Recognition of a resolvase catalytic domain by a nanobody

The target was the resolvase/invertase-type recombinase catalytic domain-containing protein from Pseudomonadota.

Target sequence: MYGLLYGEYFMHVALYARVSTTRQADNDLSIPDQLRQLREWAAANGHLVIQEYVEPGASATDDKRPVFQQMISDAMMKPAAFEVIVIHSLSRFFRDGIEFGVYERKLAKNKVKVVSIT

Starting nanobody, numbered sequentially along the chain: EVQLLESGGGLVQAGDSLRLSCAASGRTSSTYDMGWFRQAPGKEREFVAAINLIIGRTYYADSVKGRFTISRDNAKNTVYLQMNSLKPEDTAIYYCAAGNKPIDVGGITESQFDYWGQGTQVTVSS

All structures and binding effects were predicted by computer rather than measured.

Lys101Arg likely left complex formation unaffected. In the binder's CDR3, Lys101 had made no steady target contact, and arginine brought its positive charge near the like-charged target Arg39. Elsewhere, binder Arg57 gained a hydrogen bond to target Gln70, while contacts with target Leu48 and Met77 lapsed. The starting design remained the reference, the best design so far, on which each new mutant was built.

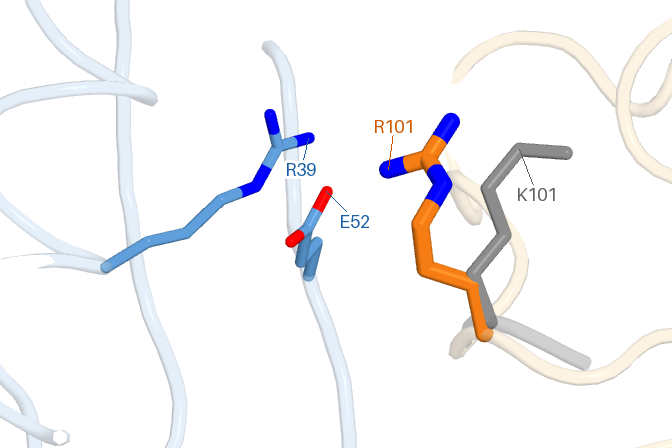
Lys101Arg beside target Arg39 and Glu52, with the old side chain in gray, the new one in orange and target residues in blue. Only one of the repeated predictions is pictured each time, with dashes for its possible hydrogen bonds; some don't hold up in repeat predictions, and the text doesn't count them.

Once Pro102Trp + Val105Thr was adopted, the binder was predicted to bind more loosely. In CDR3, Pro102 had rested against target Val49, Ile50 and Gln51. Val105 had touched target Gln51 and Tyr53 and shared a backbone hydrogen bond with Glu52. The mutant could not be placed reliably on the target, so either tryptophan's bulk or threonine's polarity might have been responsible.

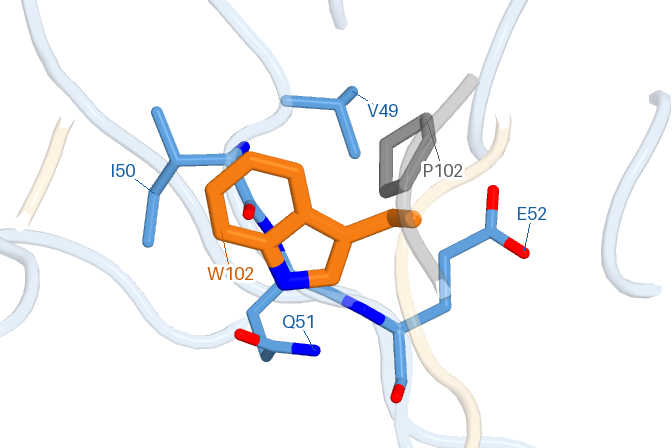
Pro102Trp, laid onto the earlier design's pose, with target Val49, Ile50, Gln51 and Glu52.

The Tyr32Phe + Ile54Arg mutant showed poorer predicted binding. Binder Tyr32 in CDR1 and Ile54 in CDR2 had both leaned on target Leu48, with Ile54 also reaching Ile50. The edits removed a hydroxyl and introduced a charge beside this nonpolar patch. The charge seemed the less suitable, but no dependable complex emerged to support that reading.

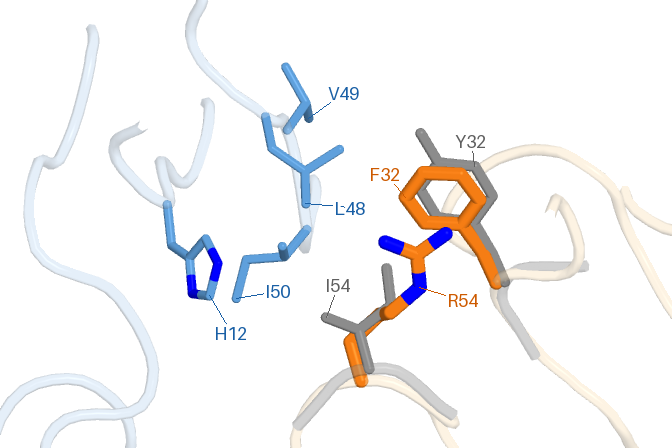
Tyr32Phe + Ile54Arg with target His12, Leu48, Val49 and Ile50.

As a result of Asp104Leu, predicted affinity was gained. In CDR3, Asp104 had touched target Val54 and hydrogen-bonded to its backbone. Leucine gave up that bond but lay across target Leu35, Glu52, Tyr53 and Val54, and binder Val105 gained a backbone hydrogen bond to Val54. Covering this partly hydrophobic surface and extending the backbone pairing apparently outweighed lost contacts with target Leu48 and Met77. This mutant became the reference.

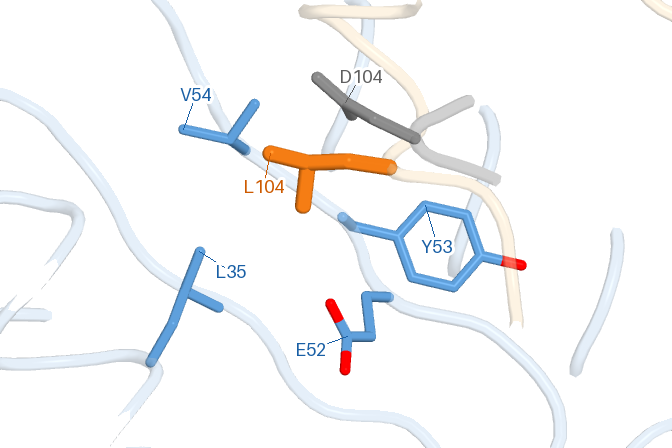
Asp104Leu with target Leu35, Glu52, Tyr53 and Val54.

The binder bearing Leu104Tyr + Gly107Asp was expected to stick far less well than the reference. Tyrosine kept contact with target Leu35, Glu52 and Val54 and hydrogen-bonded to Arg39, but no longer touched Tyr53. Position 107, also in CDR3, had no steady partner before or after. The ring might have fitted poorly, or aspartate might have constrained the loop. In either case, the new hydrogen bond did not compensate.

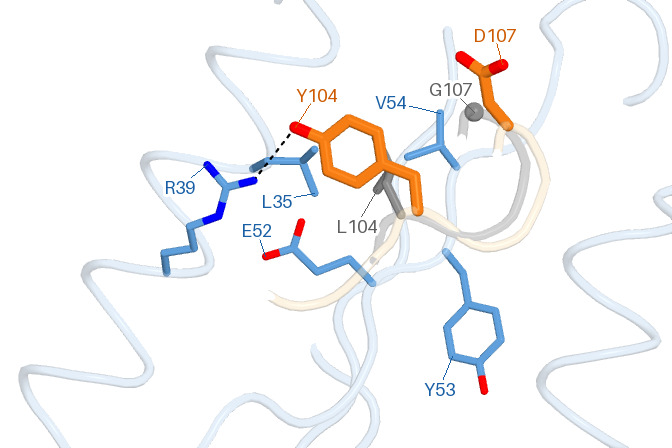
Leu104Tyr + Gly107Asp with target Leu35, Arg39, Glu52, Tyr53 and Val54.

Leu104Gly likely disfavored complex formation, and strongly so. It removed the side chain that had spanned target Leu35 and the neighboring strand, and the modelled binding arrangement became uncertain. This reference seemed to depend on that nonpolar cover, although glycine might also have made CDR3 more flexible.

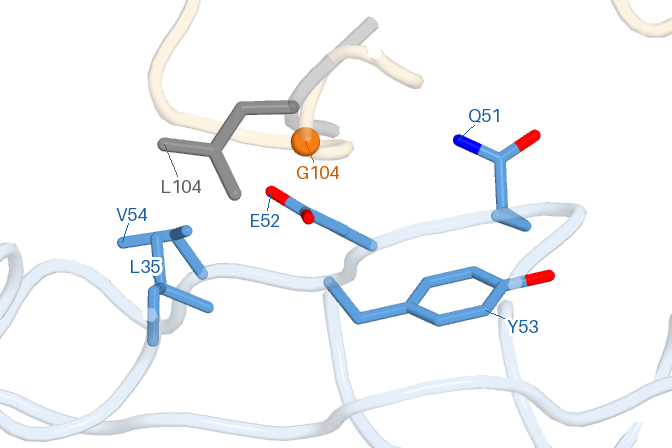
Leu104Gly with target Leu35, Gln51, Glu52, Tyr53 and Val54.

With Ile55Ser + Gly106Asn in place, the binder was predicted to bind much more loosely. Ile55 in CDR2 had sat against target Ala81, while Gly106 in CDR3 had only grazed target Val54 and Val67. Both edits put polar groups near nonpolar ones, a plausible mismatch, but the mutant's placement was too uncertain to assign the loss to either.

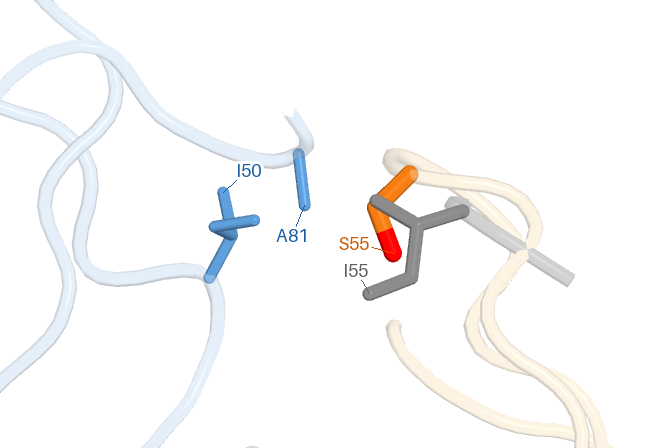
Ile55Ser with target Ile50 and Ala81.

The Ile55Met + Arg57Phe mutant showed poorer computed binding. Methionine touched target Ile50 as well as Ala81, and phenylalanine settled among target Ile50, Asp74, Met77, Ala81 and Phe82. However, the salt bridge from Arg57 in CDR2 to target Asp74 disappeared. Broader nonpolar contact might have been a poor exchange for that charge pair, though methionine could also have contributed.

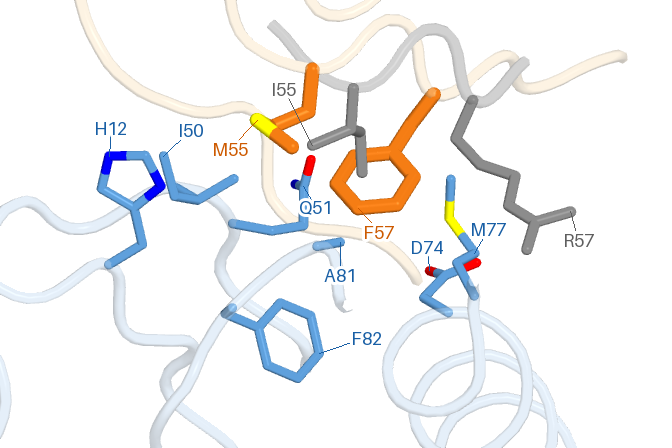
Ile55Met + Arg57Phe with target His12, Ile50, Gln51, Asp74, Met77, Ala81 and Phe82.

Through Ile55Val, much predicted affinity was lost. Isoleucine had reached target Ala81, whereas valine, one carbon shorter, merely brushed His12, Ile50 and Ala81. Because both side chains are hydrophobic and branched, the result suggested that this site needed adequate reach as well as nonpolar character.

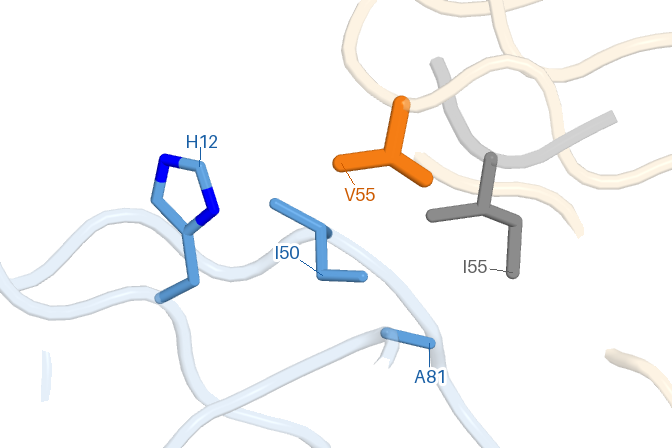
Ile55Val with target His12, Ile50 and Ala81.

The binder carrying Tyr59Gln + Val105Ser was expected to hold the target far less well than the reference. Tyr59 in CDR2 had hydrogen-bonded to target Gln51 and rested on Gln70, while Val105 had paired with the backbone of target Glu52 and Val54. Glutamine lacks the ring's flat surface, and serine favors strand geometry less than valine does. Either could have mattered, but no trustworthy complex was obtained.

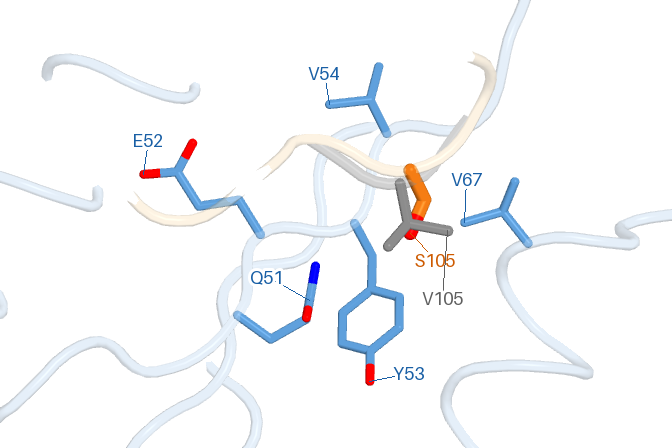
Val105Ser with target Gln51, Glu52, Tyr53, Val54 and Val67.

Tyr32Arg + Val105Leu likely worked strongly against complex formation. Binder Tyr32 had only skimmed target Leu48, Val49 and Ile50, where arginine would bring charge to a hydrophobic stretch. Leucine kept position 105 nonpolar but lacked the branch next to the backbone that suits valine to a strand. The mutant's position on the target was unresolved, leaving both explanations tentative.

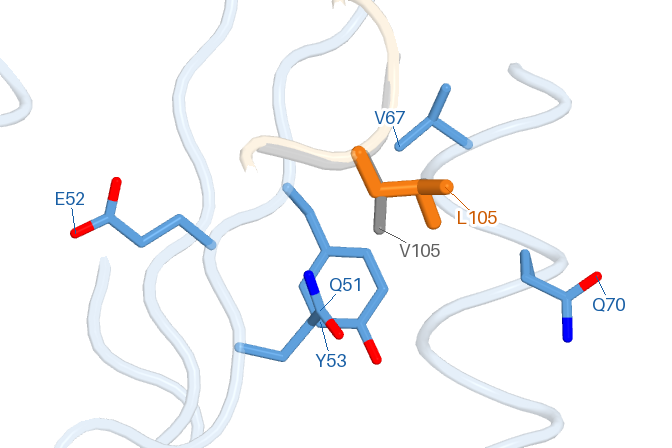
Val105Leu with target Gln51, Glu52, Tyr53, Val67 and Gln70.

Once Ile103Phe + Gln112Asp was introduced, the binder was predicted to bind much more tightly. In CDR3, Phe103 preserved isoleucine's backbone hydrogen bond to target Gln51 and added packing against that residue, whose flat amide could suit a ring. Binder Arg57 also regained contact with target Met77. Position 112 had no steady target contact in either form, but an indirect effect remained possible, so the gain belonged to the pair. This mutant became the reference.

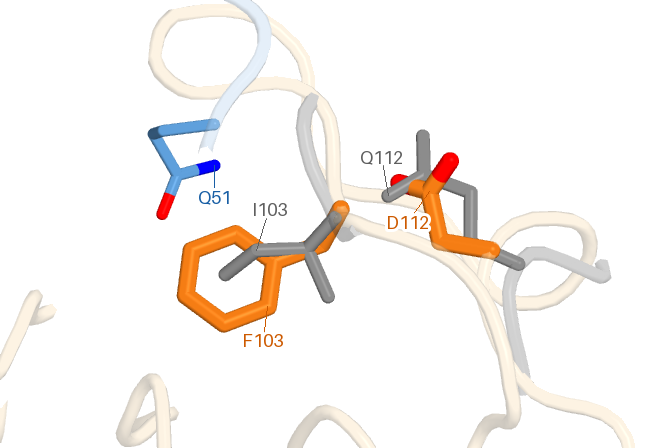
Ile103Phe + Gln112Asp with target Gln51.

The Leu104Gly + Gly107Met mutant showed essentially unchanged predicted binding. Gly104 only grazed the target strand, but Met107 lay against target Val54, which Gly107 had scarcely reached. Binder Phe103 also gained a backbone hydrogen bond to target Glu52. These contacts, or the edits already carried forward, might have offset the missing leucine, whose removal had been so costly before. The reference was retained.

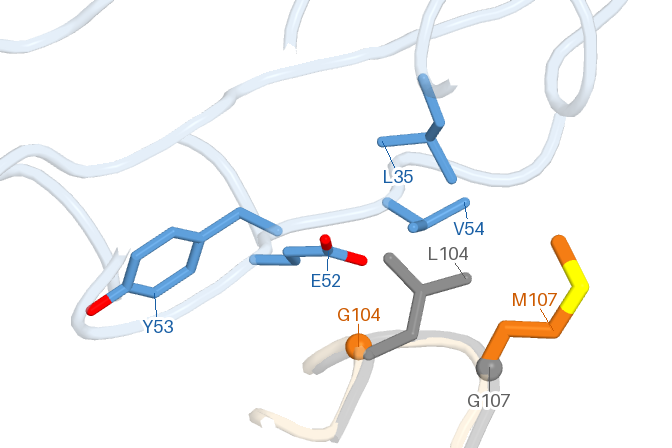
Leu104Gly + Gly107Met with target Leu35, Glu52, Tyr53 and Val54.

As a result of Leu104Asp, predicted affinity fell sharply. The restored aspartate again hydrogen-bonded to the backbone of target Val54, but contact with Leu35, Glu52 and Tyr53 vanished, as did the backbone bond from binder Val105 to Val54. This mirrored the earlier exchange and suggested that a carboxylate was ill-suited to a site bordered by nonpolar residues and the acidic Glu52.

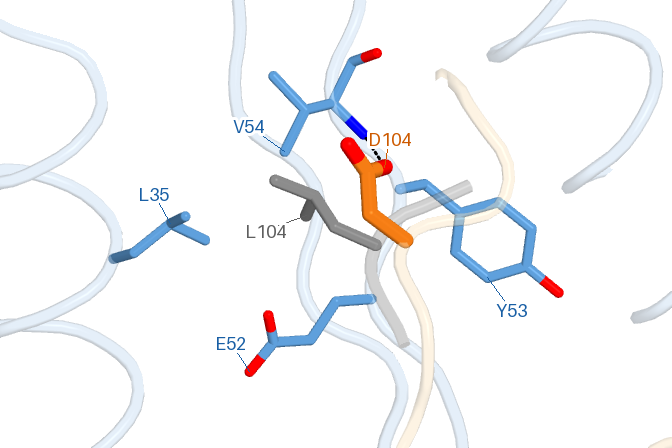
Leu104Asp with target Leu35, Glu52, Tyr53 and Val54.

The binder bearing Leu104Phe was expected to stick much less well than the reference. Like tyrosine before it, phenylalanine touched target Leu35, Glu52 and Val54 but missed Tyr53. The neighboring binder Phe103 also lost its packing against target Gln51. Hydrophobicity alone therefore seemed insufficient, and a rigid ring probably fitted the loop and its site less well than leucine.

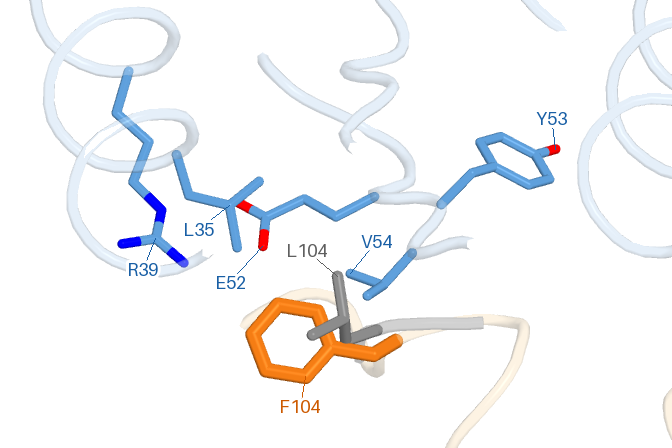
Leu104Phe with target Leu35, Arg39, Glu52, Tyr53 and Val54.

Ile55Met + Val105Trp likely hindered complex formation severely. Methionine replaced a branched side chain that touched target Ile50 and Ala81, and tryptophan replaced the compact valine lying against target Gln51 and Tyr53. Crowding along the strand was plausible, but the complex could not be modelled reliably, and neither edit was tested alone.

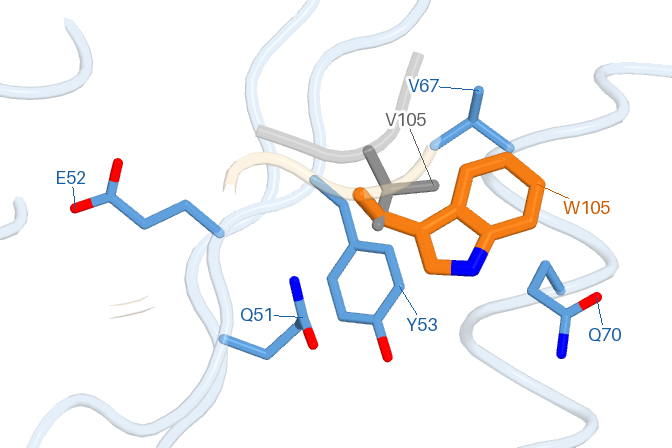
Val105Trp with target Gln51, Glu52, Tyr53, Val67 and Gln70.

With Tyr32Met + Gly107Leu adopted, the binder was predicted to bind more tightly. Tyr32, by then hydrogen-bonded to the backbone of target Val49, gave way to a flexible, nonpolar methionine resting on Ile50. Leu107 found no steady partner, where glycine had brushed target Val54. Binder Ile55 lost contact with target Ile50, and binder Leu104 with target Tyr53, so the contacts did not clearly explain the gain. The pair was kept.

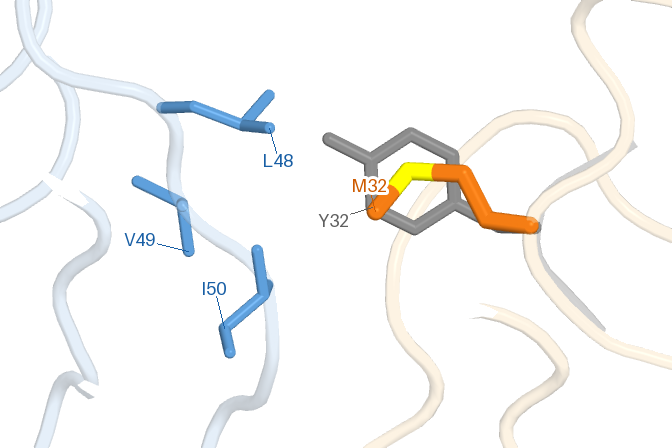
Tyr32Met with target Leu48, Val49 and Ile50.

This mutant was the best design overall. It carried Tyr32Met + Ile103Phe + Asp104Leu + Gly107Leu + Gln112Asp, had a confidently modelled interface and was predicted to bind far better than the starting nanobody.

Final sequence: EVQLLESGGGLVQAGDSLRLSCAASGRTSSTMDMGWFRQAPGKEREFVAAINLIIGRTYYADSVKGRFTISRDNAKNTVYLQMNSLKPEDTAIYYCAAGNKPFLVGLITESDFDYWGQGTQVTVSS

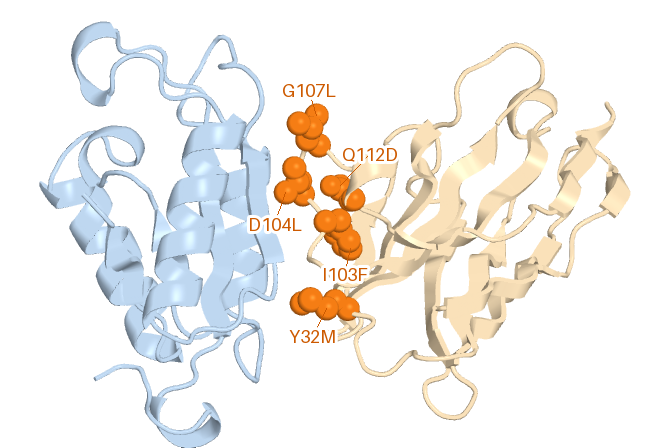
The whole final complex, with the target in pale blue, the binder in pale orange and side chains that differ from the start as orange spheres.

The predictions favored a binder whose CDR3 ran along the target strand from Gln51 to Val54. Pro102 lay at the start of that strand, Phe103 met target Gln51, and the compact Val105 paired with the backbone of target Glu52 and Val54. Position 104 was best served by a medium-sized aliphatic side chain, leucine, covering target Leu35 and Val54. Around this core, the favored design placed nonpolar Met32 on target Ile50 and a full-length Ile55 on target Ala81. Binder Arg57 supplied a positive charge for target Asp74, while binder Asn52 and Tyr59 provided hydrogen bonds. Leu107 and Asp112 came with improved mutants but had no steady target contacts.

The predictions argued against aspartate or an aromatic ring at binder position 104, against glycine there without compensating changes, and against shortening Ile55. More tentatively, because the evidence came from paired edits, they discouraged replacing Pro102, Val105, Arg57 or Tyr59, and placing arginine beside the target's hydrophobic stretch from Leu48 to Ile50.